Substitutions in a minibinder against a Clostridia nucleotidyltransferase domain-containing protein

The starting design is a 94-residue minibinder that rests three helices against its target, a nucleotidyltransferase domain-containing protein from Clostridia. Nothing here is measured; every structure and every effect on binding is predicted.

Target sequence, possibly one domain of the protein: MKSNVEYELDFDLREEIREIKNLISKHIINSEVYLFGSVSKGQYSKNSDIDILVLIDDEKSLRELRNLRHFLEDEIECLRLNREVDIKLYTKNRFLDISSHPSFEQAILKDLVDIRSW

Starting design: SGAYEIYRAARAEVAGMRTPLQRRIDELIDRLYEVKERLDEAINELRELERRGADPERQRELRRRARELRAESAALDARIIEALEADDRERRAQ

Folding the sequences together gives this model.
């Protein structure tokens, strides 16, 4: 089933999000990629950030995840998008563990929009 | 940002259960989002002035400020990672 917000977004914004997703999926095979935050709810302004959650299967240390996130951020900068992009990157196991109790990660679960098919 | 508002609400829910290290992490994250907000403001004004071809001295000032804010953001990010690693070690020792 397609996301209920995909076709509600401004065309230019939807295309920026698609570019981000394609770049992430190209560099990280089998990653799960989600949109969250105000854009995912259709409640955004001209200056709202694009908030992206990336979950990967590989076991990685926090420093390795930081390095991968910085690499993705550098690649996204080359896209010259109009909006700031906020990347949250976890292993699936760490995200599942943290989100099982009250936390930021738990709070965003209900608002995640799977964008892998956009 | 929307992500920061979500973070703050979640943090309020668990405020009584935070260790001193976890409170330090919360403080660093608060500072990081404050820095990111100021950076966004500087970049938005800079882009507007560049589009208009206006006020080159203000443009130079905003570029300097953006560099300073980016450096502060990177330093805070590194401190947060160190603190998260320390928090992971602390929990495993229990």
């Amino acid at each position: 089933m397609k996301s209920n917000v995909e076709y509600e977004l401004d065309f230019d914004l939807r295309e920026e999000i698609r570019e981000i997703k394609n770049l992430i999926s190209k560099h990280i095979i089998n990653s799960e990629v989600y949109l969250f935050g105000s854009v995912s709810k259709g409640q955004y302004s001209k200056n709202s950030d694009i908030d992206i959650l990336v979950l990967i299967d590989d076991e990685k240390s926090l420093r390795e995840l930081r390095n991968l996130r910085h690499f993705l951020e550098d690649e996204i900068e080359c896209l010259r998008l109009n909006r700031e992009v906020d990347i949250k990157l976890y292993t699936k196991n760490r995200f599942l563990d943290i989100s099982s109790h009250p936390s930021f990660e738990q709070a965003i679960l209900k608002d995640l929009v799977d964008i892998r098919s956009w | 940002s929307g992500a920061y508002e979500i973070y703050r609400a979640a943090r309020a829910e668990v405020a009584g259960m935070r260790t001193p290290l976890q409170r330090r992490i919360d403080e660093l994250i608060d500072r990081l989002y404050e820095v990111k907000e100021r950076l966004d403001e500087a970049i938005n004004e800079l882009r507007e002035l560049e589009r208009r071809g206006a006020d080159p001295e203000r443009q130079r000032e905003l570029r300097r400020r953006a560099r300073e804010l980016r450096a502060e953001s990177a330093a805070l990010d590194a401190r947060i990672i160190e603190a998260l690693e320390a928090d992971d070690r602390e929990r495993r020792a229990q």

On binder helix 1, A3 lies against target F36, I6 against target F104 and I108, Y7 against target F104, and A10 against target S103. On helix 2, Y33 hydrogen-bonds to target K88, while D40 touches target E84 and lies near target D49.

On helix 3, D77 forms salt bridges with target R66 and R69 and a hydrogen bond with target H70. Binder I81 leans on target R66, and binder E85 touches target L62 and pairs with target R63. Binder D88 pairs with target R94, which also has binder R91 close by.

Each trial alters the working design, the best binder so far, and is compared with it.

Trial 1. Binding-wise, the N44S variant is predicted to be about unchanged. Neither asparagine nor the shorter serine keeps a lasting contact with the target from this spot on helix 2, so there seems little to gain or lose. The working design keeps N44.

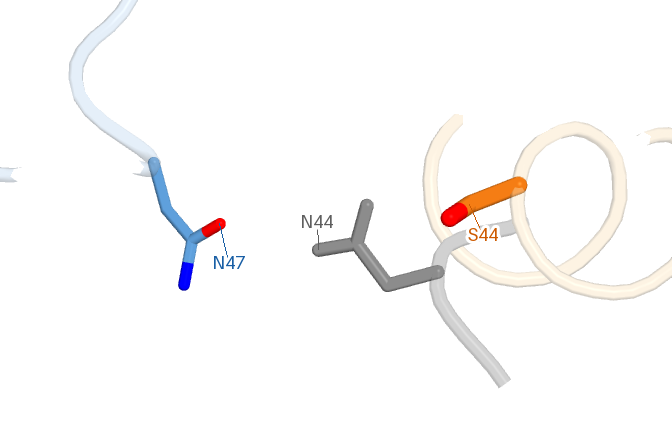
N44S near target N47, with the old side chain in gray, the new one in orange and the target in blue. These views use one predicted model apiece and draw its polar contacts as dashes; the text goes by what most predictions agree on, which may be fewer bonds.

Trial 2. E85G greatly weakens predicted binding. The helix 3 glutamate lies against target L62 and forms a salt bridge with target R63; with glycine, the binder has no reliable placement. Glycine removes the side chain and tends to loosen helices, and either could matter. Binder E85 stays.

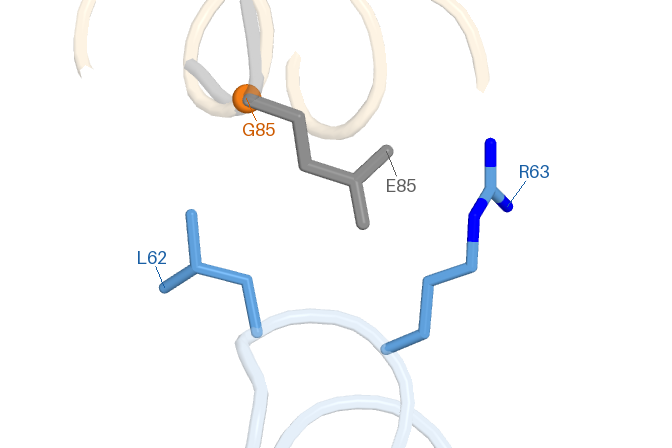
E85G laid onto the earlier design's pose, with target L62 and R63.

Trial 3. Change: E85Q. Expected effect on the binder's hold on the target: far looser. Glutamine has about the size of glutamate and suits a helix, yet the binder again finds no convincing position. Since glycine and glutamine both lack the charge, the salt bridge to target R63 is the likely requirement. The substitution is dropped.

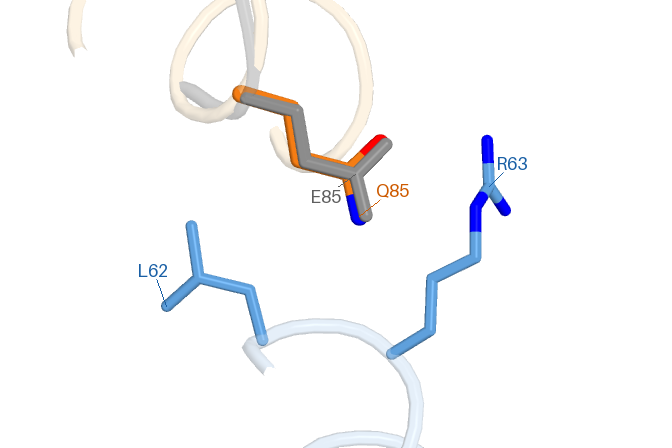
E85Q laid onto the earlier design's pose, beside target L62 and R63.

Trial 4. In modelled binding, the I6D variant is severely impaired. Isoleucine on helix 1 covers the hydrophobic target residues F104 and I108, whereas aspartate leaves the complex uncertain. Burying a carboxylate against that patch is probably too costly. Binder I6 is retained.

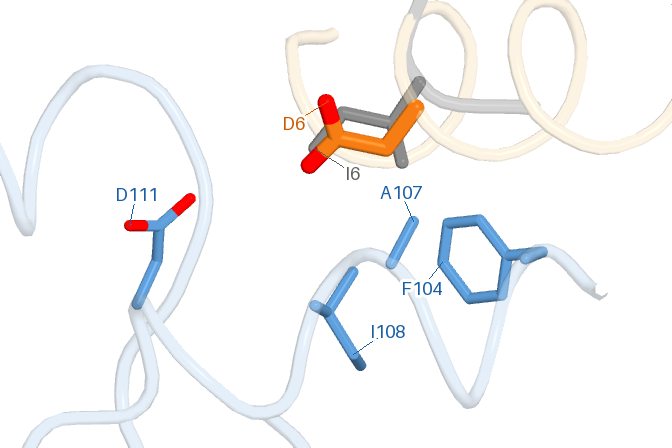
I6D laid onto the earlier design's pose, among target F104, A107, I108 and D111.

Trial 5. A3V is predicted to weaken binding sharply. The helix 1 alanine rests on target F36, and the valine variant cannot be placed with confidence. There may be no room for a branched side chain here. The working design keeps A3.

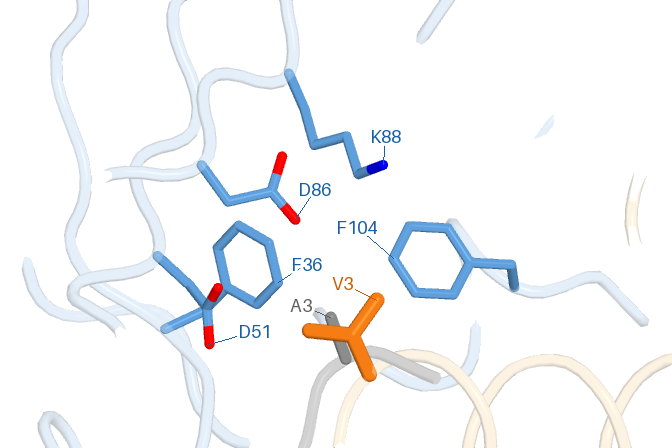
A3V with target F36, D51, D86, K88 and F104.

Trial 6. With D77P, the binder's computed hold on the target is far looser. Aspartate pairs with target R66 and R69 and hydrogen-bonds to target H70; proline yields no dependable bound arrangement. It removes the charge and probably distorts helix 3, effects this trial cannot separate. Binder D77 stays.

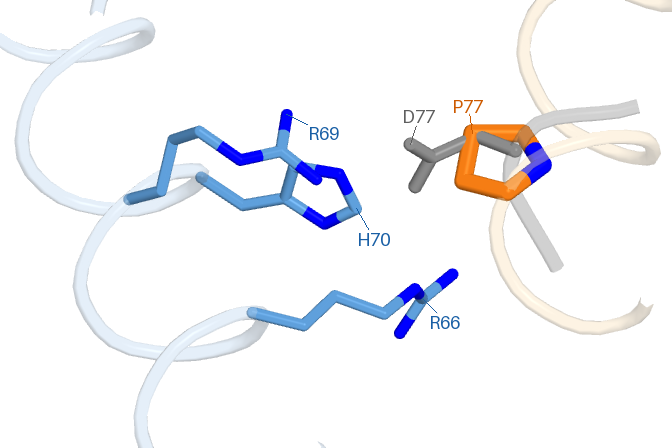
D77P laid onto the earlier design's pose, facing target R66, R69 and H70.

Trial 7. Binding-wise, the I81V variant is predicted to be improved. Isoleucine touches only target R66, while valine, one carbon smaller, also meets target L62 and R63. The shorter side chain plausibly lets helix 3 settle against the leucine and the nonpolar stems of the arginines. V81 enters the working design.

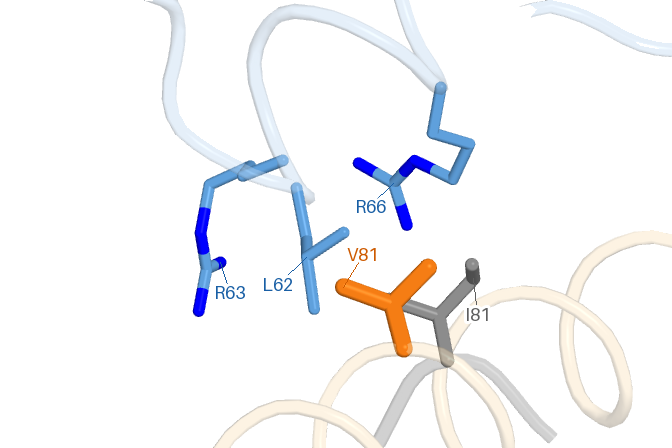
I81V with target L62, R63 and R66.

Trial 8. I6V and D77E together greatly weaken modelled binding. On helix 1, V6 keeps target F104 but no longer reaches target I108. On helix 3, E77 keeps the salt bridge to target R69 and the hydrogen bond to target H70, but leaves target R66. The backbone of binder A3 gains a hydrogen bond to target D51, while binder A10 loses target S103 and binder E85 loses its salt bridge to target R63. Shortening one side chain and lengthening another may shift the whole binder, but neither substitution can be blamed alone. Both are dropped.

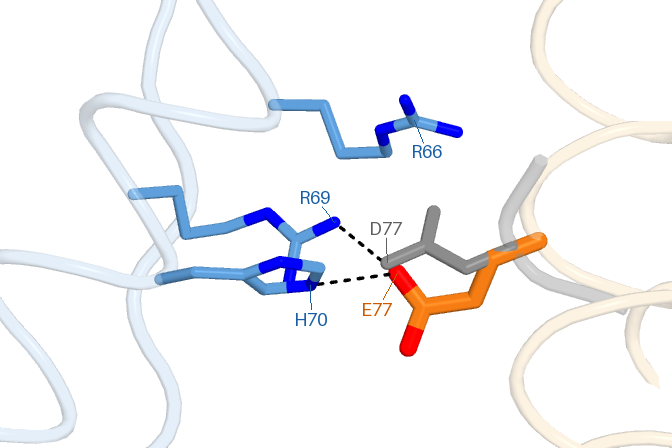
D77E with target R66, R69 and H70.

Trial 9. Change: Y33W. Predicted effect on the binder's hold: far looser. The helix 2 tyrosine hydrogen-bonds to target K88, and with tryptophan the binding geometry is unresolved. The indole is bulkier and has no hydroxyl to accept a hydrogen bond from lysine, which may account for the loss. Binder Y33 remains.

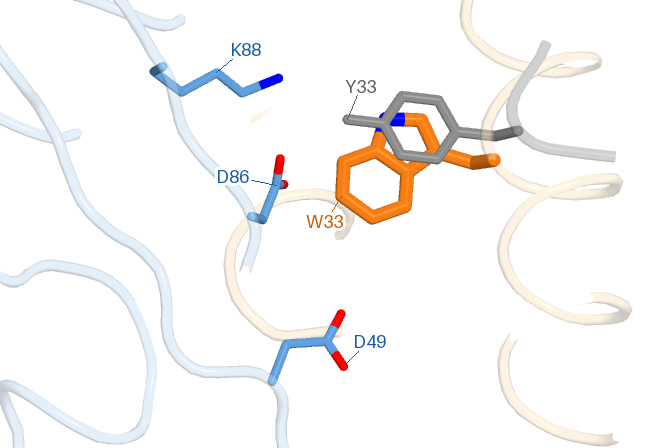
Y33W near target D49, D86 and K88.

Trial 10. In computed binding, the A74W variant is improved. Alanine on helix 3 makes no persistent contact, whereas tryptophan reaches target H70. Binder D77 also settles against that histidine, binder Y33 gains a hydrogen bond to target D86, and binder D40 comes against target E84. The broad ring probably covers surface that alanine leaves open. W74 is carried forward.

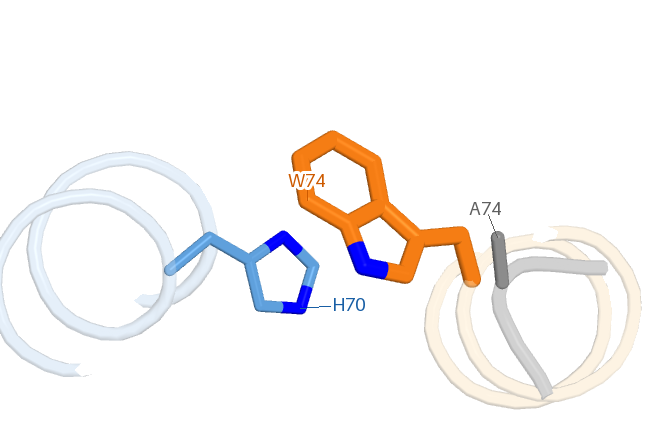
A74W beside target H70.

Trial 11. W74Y has essentially no effect on predicted binding. Tyrosine lies against target H70 as tryptophan does, although binder V14 loses touch with target P102. Either aromatic ring appears to serve. The working design keeps W74.

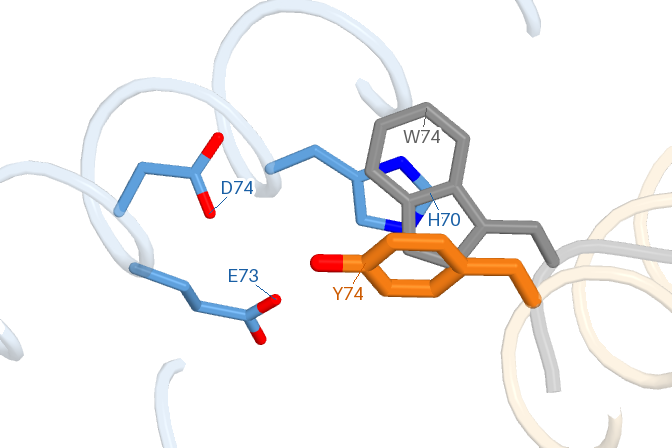
W74Y with target H70, E73 and D74.

Trial 12. Change: I6L with Y33W. Modelled effect on the binder's hold: far looser. Binder I6 here touches target F36, F104 and I108, and leucine loses the F36 contact. Binder W33 only grazes target D86 and K88, to which tyrosine hydrogen-bonds. Y33W fares badly alone in trial 9 and could explain this result, so the cost of leucine is unknown. Neither is kept.

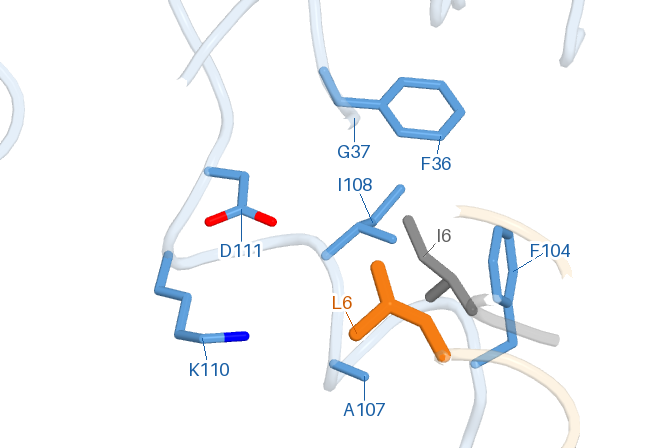
I6L among target residues including F36, F104 and I108.

Trial 13. Binding-wise, the V81F variant is expected to be impaired. Phenylalanine meets target L62, R63 and R66, just as valine does, but contacts elsewhere rearrange. Binder R47 gains a hydrogen bond to the backbone of target N82, binder D77 a salt bridge to target R66, and binder D88 a contact with target L62. Meanwhile binder V14, D40 and W74 come away from target P102, E84 and H70, respectively. The large ring may prop helix 3 in a poorer position, consistent with valine also outdoing isoleucine. Binder V81 stays.

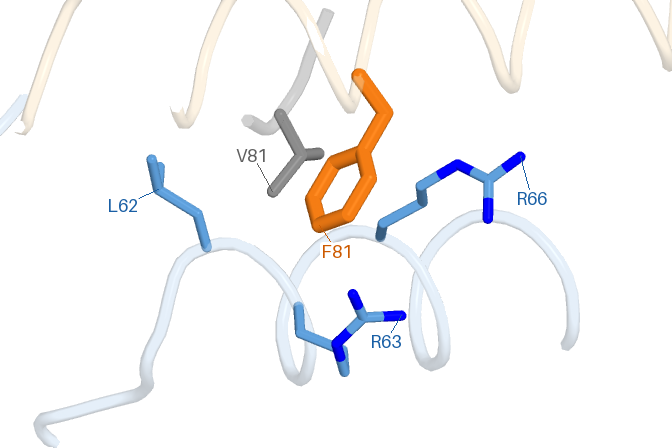
V81F with target L62, R63 and R66.

Trial 14. L39H and D40A together improve predicted binding. On helix 2, L39 has no stable partner, while H39 hydrogen-bonds to target E84. Binder A40 touches that glutamate as D40 does, without setting a negative charge beside it. The new bond and the relief of repulsion could each help, and their shares are unknown. Elsewhere, binder W74 gains a hydrogen bond to target E73, and target R80 now has binder R47 against it and the like-charged binder R63 nearby. Binder A10 and V14 lose target F104 and P102, respectively. Both substitutions join the working design.

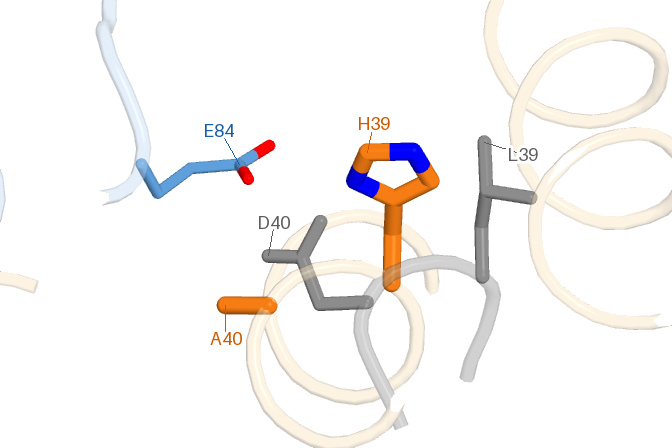
L39H and D40A beside target E84.

Trial 15. With E13A, the binder's computed hold is neither clearly tighter nor looser. The helix 1 glutamate only brushes target P102, and alanine makes no lasting contact, suggesting a peripheral position. Binder E13 is retained.

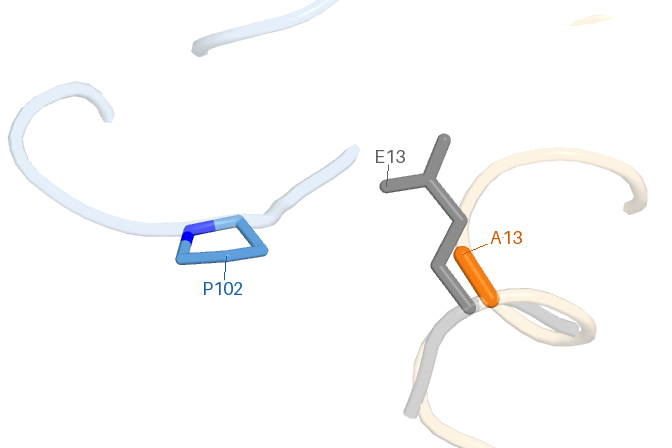
E13A near target P102.

Trial 16. In predicted binding, the Y7L variant is about unchanged. In this working design, Y7 on helix 1 makes only glancing contact with target F104, and leucine does the same. The aromatic ring seems dispensable, but with nothing gained, Y7 stays.

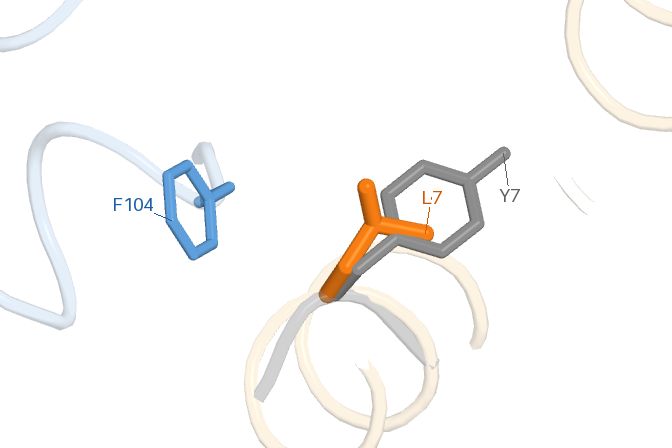
Y7L beside target F104.

Trial 17. Y7F and E50Q together have no clear effect on modelled binding. Binder F7 sits more fully against target F104, while Q50 on helix 2 trades the glutamate's salt bridge with target R80 for a faint contact. Binder R47 and R63 also cease to crowd that arginine with like charge. Gains and losses may cancel, or all may be small. Neither substitution is kept.

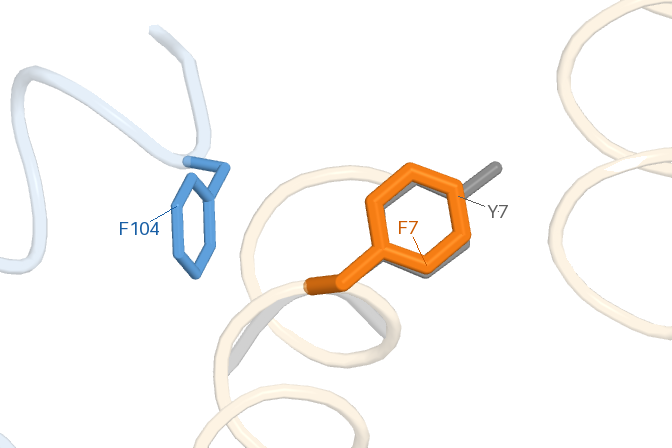
Y7F beside target F104.

Trial 18. Change: I43A. Predicted effect on the binder's hold: tighter. Isoleucine on helix 2 skims target L81 and E84, and alanine skims only E84, so these contacts do not explain the gain. Binder R47, however, leaves the like-charged target R80, lies along target N82 and R83, and hydrogen-bonds to the R83 backbone. Removing bulk one helical turn away may give it room to do so. A43 is carried forward.

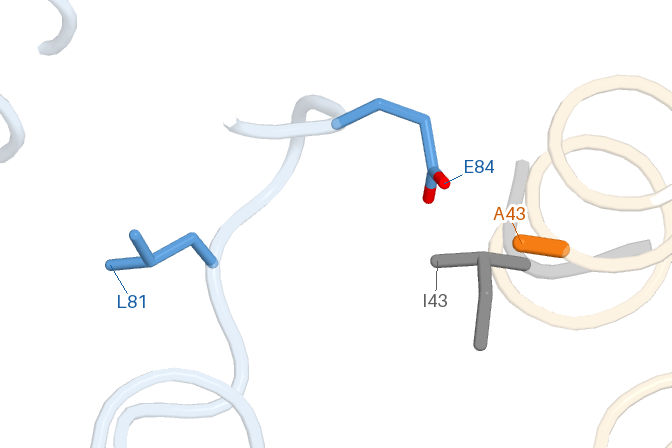
I43A with target L81 and E84.

The best design overall carries L39H, D40A, I43A, A74W and I81V. It is predicted to bind far better than the start, and its interface is modelled with confidence.

Final design: SGAYEIYRAARAEVAGMRTPLQRRIDELIDRLYEVKERHAEAANELRELERRGADPERQRELRRRARELRAESWALDARIVEALEADDRERRAQ

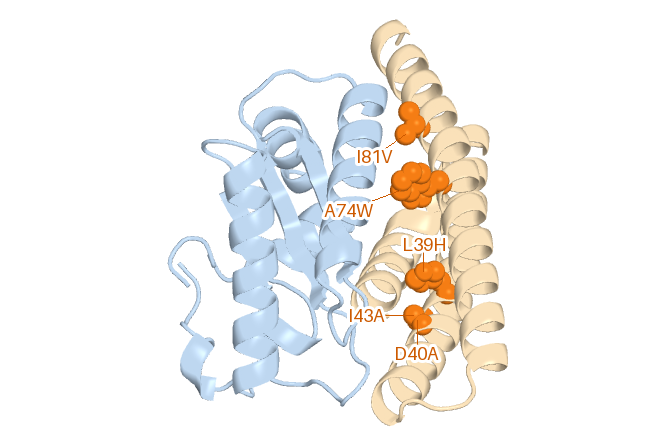
The whole final complex, with the target in pale blue, the binder in pale orange and the side chains that differ from the start as orange spheres.

Against the target helix bearing L62 through H70, the predictions favor acidic residues on either side of a compact hydrophobic one: binder D77 for target R69 and H70, binder E85 for target R63, and V81 between them. An aromatic ring at binder position 74, tryptophan or tyrosine, adds cover over target H70. On helix 1, they favor a small A3 against target F36 and a hydrophobic I6 against target F104 and I108.

On helix 2, the predictions favor Y33 for hydrogen bonds to target D86 and K88, and the H39 and A40 combination beside target E84. They also favor alanine at 43, apparently to let binder R47 reach the target loop. Binder positions 7, 13 and 44 tolerate the substitutions tried. The predictions argue against removing the binder's charge at 85, placing proline at 77 or an acid at 6, and adding bulk at 3, 33 or 81.